Side-chain recognition in a nanobody designed against SecB

The target was SecB from Spiribacter, a bacterial chaperone of protein export. All structures were modelled, and each effect on binding is a computed estimate that no experiment has confirmed.

Target sequence: MQLENYFFKRLLVDAQLPDGEDDPQFERSPAVNTEIELYPHIEDENRYQLRMTIMRDEAELGPGTYDVEVEVYGFFSVSPDWPEDERETVVRITGASILYGAAREHLLSVTARGPWPALMLPTVSFAPSAE

Starting nanobody sequence: QVQLVESGGGLVQAGGSLRLSCTASGRTSDIFEMAWFRQAPGKERDRVSAINVNDGFGWYHDSVKGRFTISRDNAKNTVYLQMNSLKPEDTAVYYCAADLLGSTISTNDYDYWGQGTQVTVSS

Here is the predicted structure of the unmutated complex.
């Protein structure tokens, strides 16, 4: 499997400023909601687009945090030798990990110059539960 | 500005087929994705299928995979939804929607919407 290209359709970072005199509560690994959608190519069974969205849980926003909106698209090719019934799974699991890592690095870079400690996306697994 | 016009709805018996069409007009060059939504009475509007109009990547809701096929004709600025093996639970108003580059992040928050076309599947 190869990542052929990716791009951010939307990237928004908004530092949450203090409200009143309370000290900010810094958060090293903030909770995020991550969603993925897999788009197979309609004519080429070896090509896939993965859409990923990463957003903060609104209930977790407060002073000393960043609100974020990420929409990233990744374009993957899978070898024709790869089992057909496993191609979607490998893109969904491994492809999502690749895009999430790209988003993590980009958000670290952007928030490094922000007013609060840099935002480090938490570690997540895209593998199915072992149950 | 973009206008979307649906056609192809109607009454069909369970197990039958319909093909919906959605034609975009106006400034269509900025369209990134076109989608079909459906809304049954008393229910929320749900996305059924979507297609990346330039690159040909398609998405299907699990409830329609294997029964519905999305396709495009970019020369006509038209997307199609071929609906096979229709069930009574597919009965809804079907809406065409278009999403532009730089739009909002929500999958239910598309920039332009059609007026809808009724699909009724009798048992």
């Amino acid at each position: 499997m190869q990542l052929e290209n990716y791009f951010f359709k939307r990237l928004l970072v908004d530092a949450q400023l203090p409200d009143g005199e309370d000290d900010p509560q810094f958060e090293r690994s903030p909770a995020v909601n991550t969603e993925i959608e897999l788009y197979p190519h309609i004519e080429d069974e070896n090509r896939y687009q993965l859409r990923m969205t990463i957003m903060r849980d609104e209930a977790e926003l407060g002073p000393g945090t960043y609100d974020v909106e990420v929409e990233v698209y990744g374009f993957f090719s899978v070898s024709p030798d790869w089992p057909e019934d496993e191609r979607e799974t490998v893109v969904r699991i491994t492809g999502a990990s690749i895009l999430y890592g790209a988003a993590r690095e980009h958000l670290l870079s952007v928030t490094a110059r922000g007013p609060w400690p840099a935002l480090m996306l938490p570690t997540v697994s895209f593998a199915p539960s072992a149950e | 500005q973009v206008q979307l016009v649906e056609s192809g709805g109607g009454l069909v018996q369970a197990g039958g087929s319909l093909r919906l069409s959605c034609t975009a007009s106006g400034r269509t060059s900025d369209i990134f994705e076109m989608a079909w939504f459906r809304q049954a009475p008393g229910k929320e509007r749900d996305r059924v299928s979507a297609i990346n109009v330039n690159d040909g990547f398609g998405w299907y809701h699990d409830s329609v995979k294997g029964r519905f096929t999305i396709s495009r004709d970019n020369a006509k600025n038209t997307v199609y939804l071929q609906m096979n093996s229709l069930k009574p639970e597919d009965t809804a108003v079907y809406y065409c929607a278009a999403d532009l580059l730089g739009s909002t992040i929500s999958t239910n928050d598309y920039d332009y919407w059609g007026q809808g076309t009724q699909v009724t599947v009798s048992s």

Residues are numbered sequentially along each chain, rather than by an antibody convention. The starting design lay across the target's β-strands and a neighbouring loop. In CDR2, the binder's Phe57 rested among target Tyr39, His41, Arg47, Tyr48, Gln49 and Phe75, while its flanking Gly56 and Gly58 made main-chain hydrogen bonds to target Ile42 and Pro40. Binder Glu33, Ala50, Trp59 and framework Arg47 gathered around target Tyr39. In CDR1, Phe32 lay against target Phe7, Lys9 and Tyr73. CDR3 engaged target Lys9 through Asp99 and Ser103, and its Ile105 reached target Arg10, Met55, Glu69 and Glu71.

Each mutant was made from, and compared with, the best design so far, called the baseline.

1. I105T and T107V together increased predicted affinity. In CDR3, Ile105 had lain against target Arg10, Met55, Glu69 and Glu71, with a main-chain hydrogen bond to target Arg51; Thr105 instead bonded through the main chain to target Arg10. Thr107 had only grazed the target, but Val107 settled against its Arg10, Thr53, Met55 and Glu71. Valine has threonine's shape with a methyl in place of the hydroxyl, which plausibly suited methionine and the aliphatic stems of the charged residues. The nonpolar contact thus moved along the loop, while binder Ser103 lost its bond to target Lys9. Neither change was tested alone, and both entered the baseline.

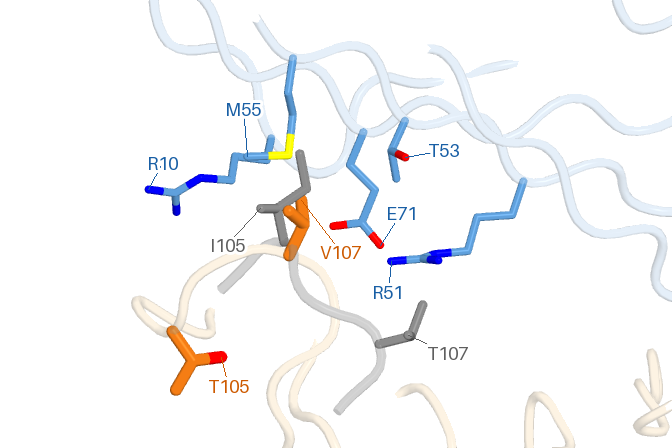
I105T and T107V near target Arg10, Thr53, Met55 and Glu71, with the old binder laid onto the new pose, old side chains in gray, new ones in orange and target residues in blue. Each close-up shows one of several predicted models, with close polar atoms joined by dashes; the text follows the consensus of the predictions, so the two can differ.

2. F57L caused a large decrease in predicted affinity. Leucine kept most of the CDR2 phenylalanine's neighbours but no longer reached target Arg47. The binder's own Arg47 also lost its hydrogen bond to target Tyr39, although binder Ala50 gained contact with that ring. A short, branched side chain probably could not replace a flat aromatic face in a site lined with rings and an arginine. Phe57 was retained.

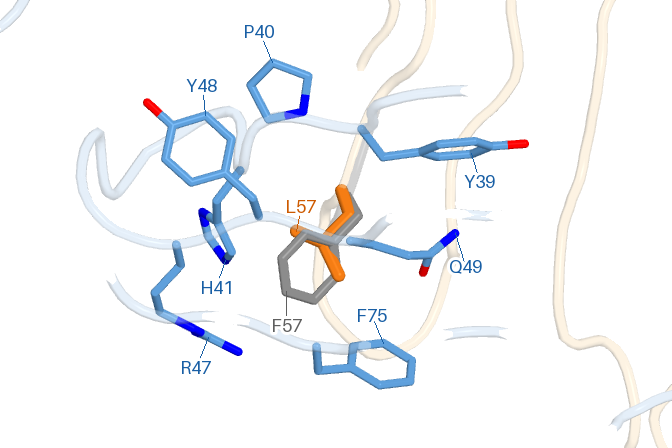
F57L among target Tyr39, His41, Arg47, Tyr48, Gln49 and Phe75.

3. With F57M, predicted affinity decreased. Methionine preserved the contact with target Arg47 but gave up target Phe75, and binder Ala50 again met target Tyr39. Like leucine, it covered only part of the site, suggesting that shape mattered as well as hydrophobicity. The baseline stood.

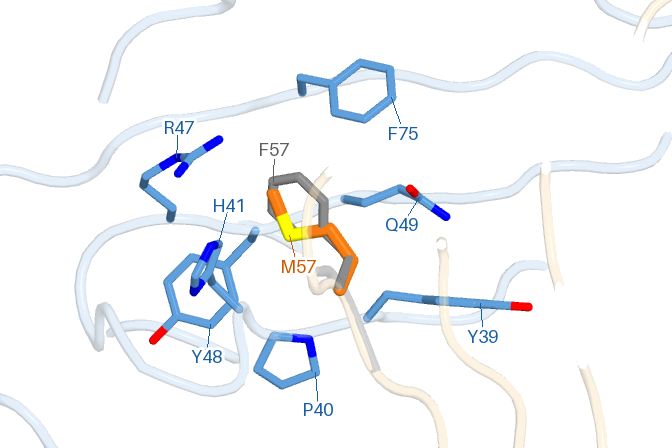
F57M with target Tyr39, His41, Arg47, Gln49 and Phe75.

4. S106R left predicted affinity essentially unchanged. The CDR3 serine had brushed target Arg10 and Glu69. Arginine formed a salt bridge with that glutamate, and binder Val107 gained a main-chain hydrogen bond to it. The ion pair may have only just repaid the cost of desolvating and ordering a long side chain. The change was not adopted.

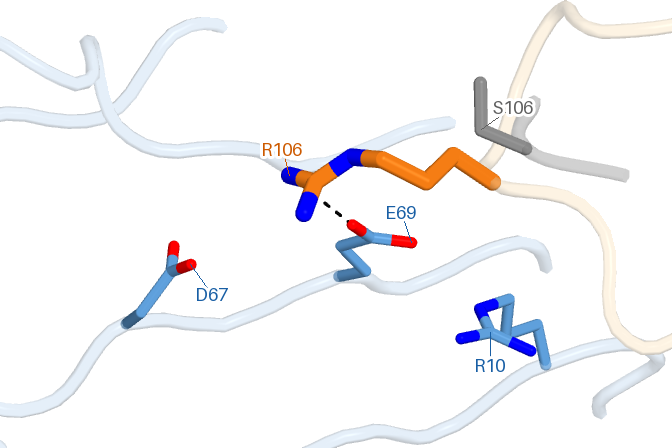
S106R beside target Arg10, Asp67 and Glu69.

5. S106Y likewise made little difference to predicted affinity. Tyrosine lay against target Arg10, binder Glu33 gained a salt bridge to target Arg51, and binder Ala50 met target Tyr39. However, binder Phe32 lost contact with target Phe7 and Lys9, as did binder Val107 with target Met55. Gains and losses appeared to cancel, and Ser106 stayed.

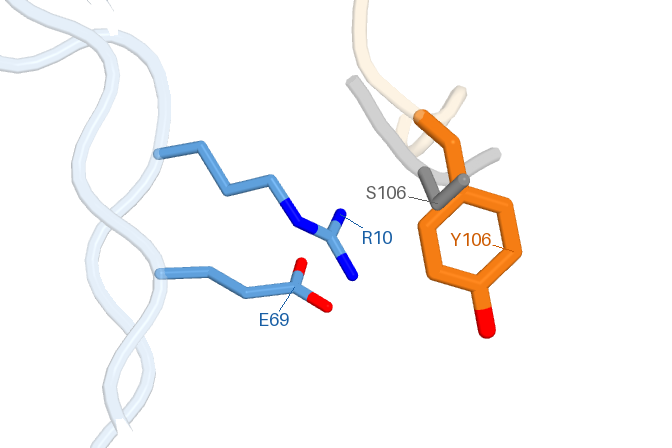
S106Y beside target Arg10 and Glu69.

6. The combination F32R, N52E, D99S and T105D held predicted affinity about level. In CDR1, Arg32 gave up phenylalanine's contacts with target Phe7, Lys9 and Tyr73 and came near the like charge of target Arg51. In CDR2, Glu52 kept asparagine's hydrogen bond to target Gln49 and added a salt bridge to target Arg51. In CDR3, Ser99 lost the bridge to target Lys9, and Asp105 shifted its main-chain bond from target Arg10 to Lys9. Elsewhere, binder Glu33 exchanged target Tyr39 for Arg51, binder Lys65 paired with target Glu88, and binder Val107 left target Met55. The new polar contacts may have offset the losses, but individual effects could not be separated. None of the changes was kept.

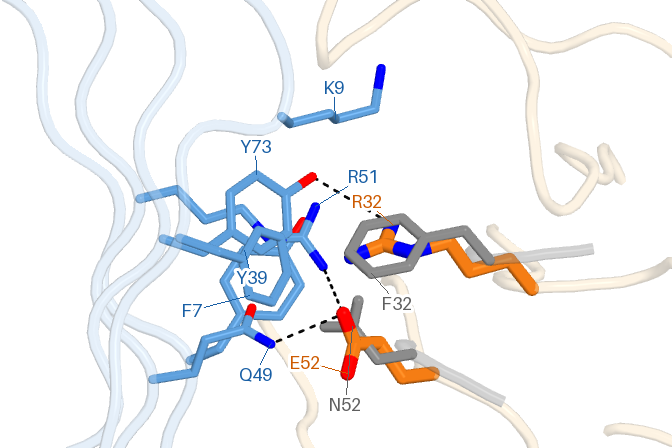
F32R and N52E with target Phe7, Lys9, Gln49, Arg51 and Tyr73.

7. G58I produced no clear shift in predicted affinity. This CDR2 position kept its main-chain hydrogen bond to target Pro40, and the new side chain touched target Ile42. The added nonpolar contact brought no net benefit, perhaps because a bulky, β-branched residue was awkward to accommodate here. The baseline kept its glycine.

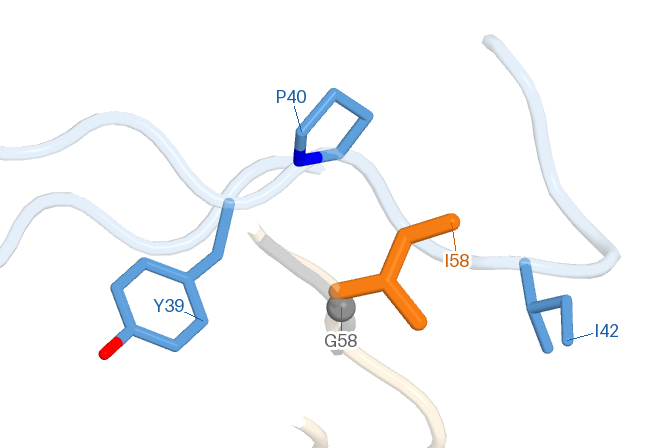
G58I near target Tyr39, Pro40 and Ile42.

8. Predicted affinity increased with G58A. The main-chain bond to target Pro40 persisted and no new contact appeared, so the contacts did not explain the gain. One possibility is that a methyl group restrained the flexible backbone without the bulk of isoleucine. Ala58 was carried forward.

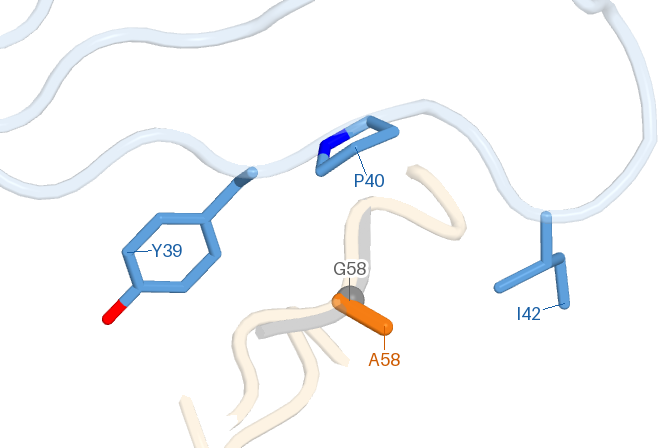
G58A near target Tyr39, Pro40 and Ile42.

9. D55E increased predicted affinity. Like aspartate, the CDR2 glutamate made a main-chain hydrogen bond to target His41, but it also formed a salt bridge with target Arg47. The extra methylene presumably brought the same charge within reach of the arginine bordering the site of binder Phe57. Binder Ile51 also gained contact with target Ile42. Glu55 joined the baseline.

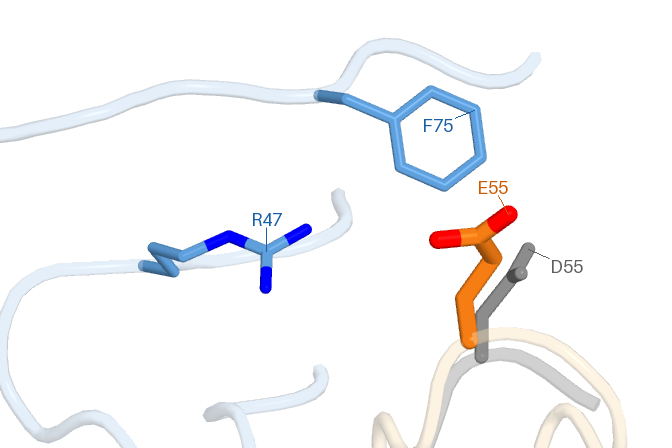
D55E with target Arg47 and Phe75.

10. When F57I was paired with D99Q, predicted affinity decreased sharply. The complex could not be modelled reliably, so no new contacts could be assigned. The changes removed both the CDR2 ring and the CDR3 charge that had paired with target Lys9. The earlier losses at position 57 made isoleucine a likely contributor, though glutamine's share was unknown. Both were discarded.

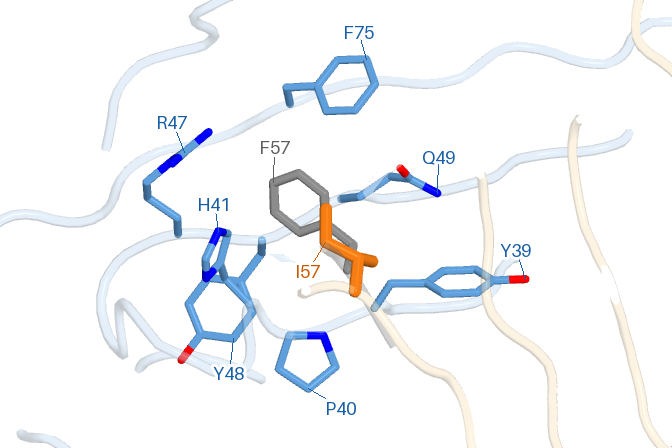
F57I with target Tyr39, His41, Arg47, Gln49 and Phe75.

11. F32L, F57Y, L100I and L101F together decreased predicted affinity. Leu32 still touched target Lys9 and Tyr73 but lost target Phe7. Tyr57 kept phenylalanine's neighbours and added a hydrogen bond to target Arg47. In CDR3, Ile100 preserved a main-chain bond to target Lys9, and Phe101, like leucine, met target Phe7. Binder Ile51 lost contact with target Ile42. Reduced packing or the cost of burying a hydroxyl might account for the result, but no single change could be blamed. The baseline stood.

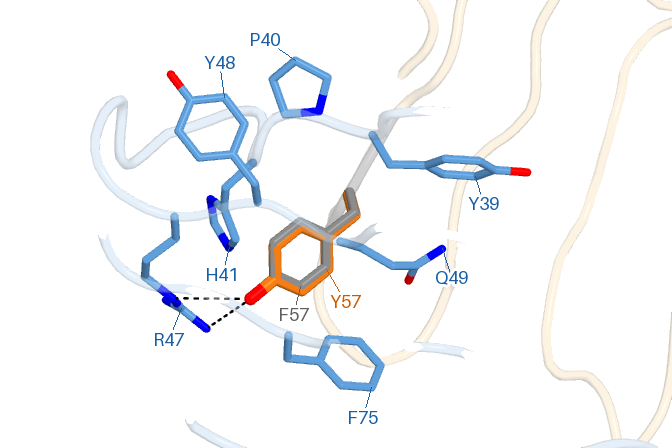
F57Y among target Tyr39, His41, Arg47, Tyr48, Gln49 and Phe75.

12. The CDR3 changes L101F, G102E, S106R and D109E increased predicted affinity. Phe101 left target Phe7 and only skimmed target Lys9, Glu102 found no steady partner, and Glu109 lightly touched target Arg10. Where serine had made no lasting contact, Arg106 lay along target Glu69, formed a salt bridge with it, and bonded through the main chain to target Arg10. Binder Asp99 gained a salt bridge to that arginine, and binder Ser103 and Thr105 gained hydrogen bonds to it, while binder Val107 lost target Arg51 and Glu71. The loop appeared to have reorganized around target Arg10. Since S106R alone had been neutral in an earlier baseline, the gain could be credited only to the set, which was kept whole.

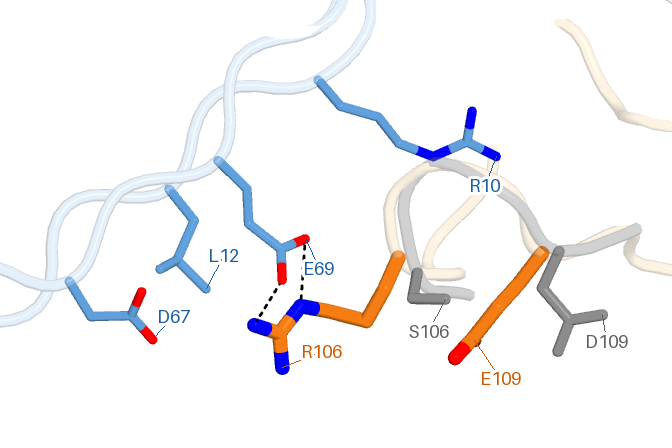
S106R and D109E with target Arg10, Leu12, Asp67 and Glu69.

13. A decrease in predicted affinity followed N108T. The CDR3 asparagine had hydrogen-bonded to target Arg51, whereas threonine merely grazed target Met55. Binder Val107 picked up a main-chain bond to target Arg51, but binder Arg106 lost its bond to target Arg10. Threonine's shorter polar reach probably could not reproduce the amide's contact, and Asn108 was retained.

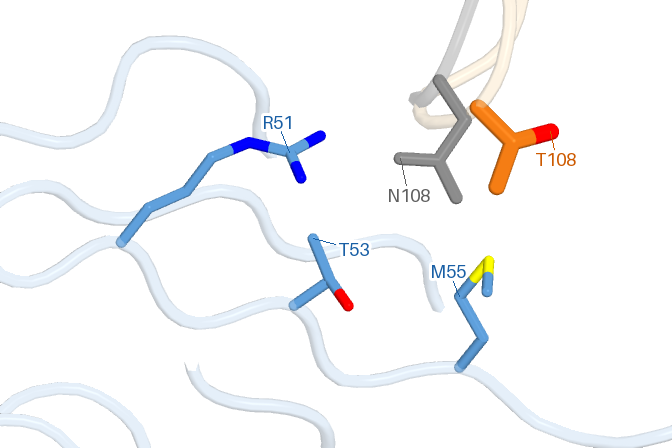
N108T near target Arg51, Thr53 and Met55.

14. N52Q, G56T, A58F and W59H, all in CDR2, greatly decreased predicted affinity. Gln52 kept the bond to target Gln49 and touched target Tyr39. Thr56 and Phe58 preserved their main-chain bonds and added bulk, the former against target Ile42 and the latter against target Pro40, His41 and Ile42. His59 retained target Tyr39 but lost tryptophan's contact with target Glu37, and binder Arg106 again lost its bond to target Arg10. Crowding of the closely paired backbones or loss of the indole may have outweighed the added contacts. The mutant was set aside.

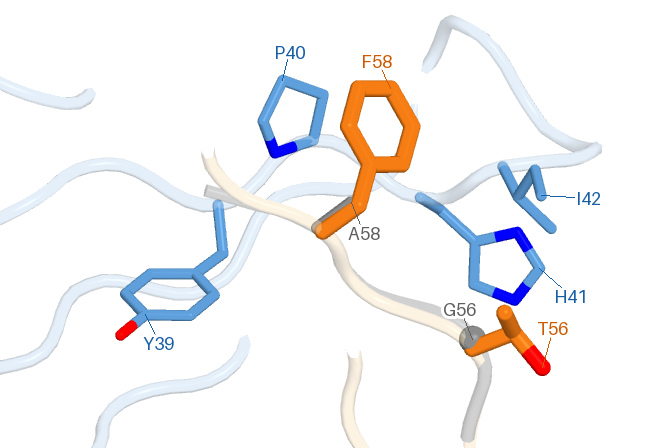
A58F and G56T along target Tyr39, Pro40, His41 and Ile42.

15. For F32Y, E55G, L100R and V107I, predicted affinity decreased. Tyr32 kept phenylalanine's contacts and added a hydrogen bond to target Gln49. Gly55 and Arg100 retained their main-chain bonds to target His41 and Lys9, respectively. Ile107 spread onto target Val70 and Glu71, losing valine's contact with target Arg10 and its main-chain bond to target Glu69. Binder Arg106 also lost its bond to target Arg10. A loosened hold on that arginine, or added positive charge near basic residues, could have contributed. None of the changes was adopted.

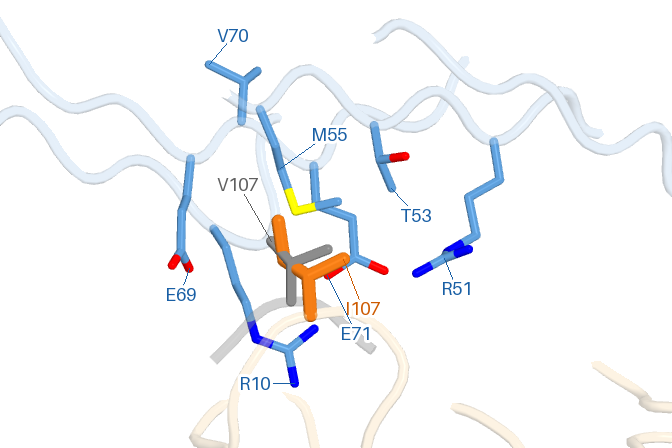
V107I with target Arg10, Thr53, Met55, Glu69, Val70 and Glu71.

16. F57L combined with S103D decreased predicted affinity. Leu57 once more fell short of target Arg47. In CDR3, Asp103 replaced serine's hydrogen bond to target Arg10 with salt bridges to target Lys9 and Arg10. The decrease was smaller than for F57L alone, so aspartate may have compensated in part, although the baselines differed. Neither change was kept.

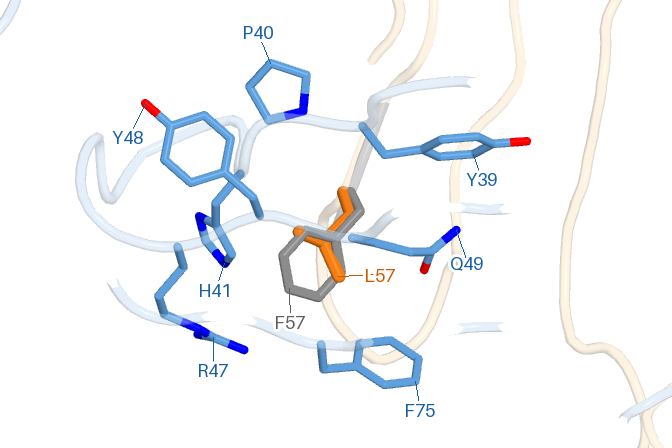
F57L with target Tyr39, His41, Arg47, Tyr48, Gln49 and Phe75.

The best design overall was mutant 12, which carried D55E, G58A, L101F, G102E, I105T, S106R, T107V and D109E. Its interface was modelled with confidence, and its predicted affinity was far above that of the starting design.

Final nanobody sequence: QVQLVESGGGLVQAGGSLRLSCTASGRTSDIFEMAWFRQAPGKERDRVSAINVNEGFAWYHDSVKGRFTISRDNAKNTVYLQMNSLKPEDTAVYYCAADLFESTTRVNEYDYWGQGTQVTVSS

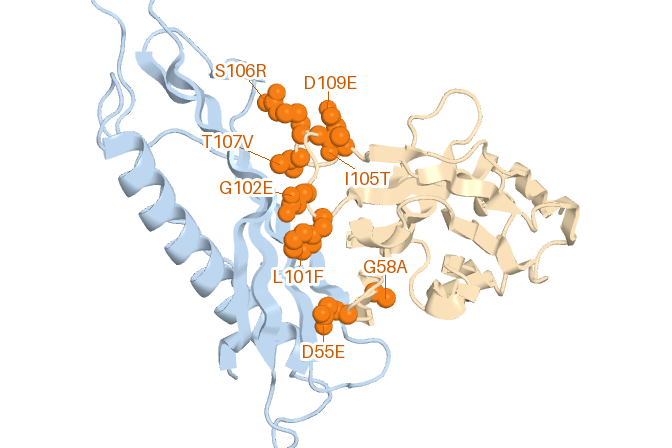
The whole final complex, with the target in pale blue, the binder in pale orange and the side chains that differ from the start as orange spheres.

The predictions favored phenylalanine at binder position 57, spanning the site formed by target Tyr39, His41, Arg47, Tyr48, Gln49 and Phe75. Around it they favored small residues, Gly56 and Ala58, bonded through the main chain to the target. Glutamate was preferred to aspartate at binder position 55, although its salt bridge to target Arg47 did not persist in the final model. Binder Phe32, Glu33, Arg47, Asn52 and Trp59 stayed at the interface, but their individual worth was not isolated.

In CDR3, the predictions favored acidic and hydroxyl side chains around target Lys9 and Arg10, supplied by binder Asp99, Ser103 and Thr105. The preferred loop also placed a compact nonpolar Val107 against target Thr53 and Met55, the amide of Asn108 against target Arg51, and, in company with other changes, Arg106 against target Glu69. The predictions argued against aliphatic residues at binder position 57, threonine at 108, and extensive remodelling of CDR2 with added bulk at 56 and 58. An extra salt bridge or nonpolar contact was not in itself enough to increase predicted affinity.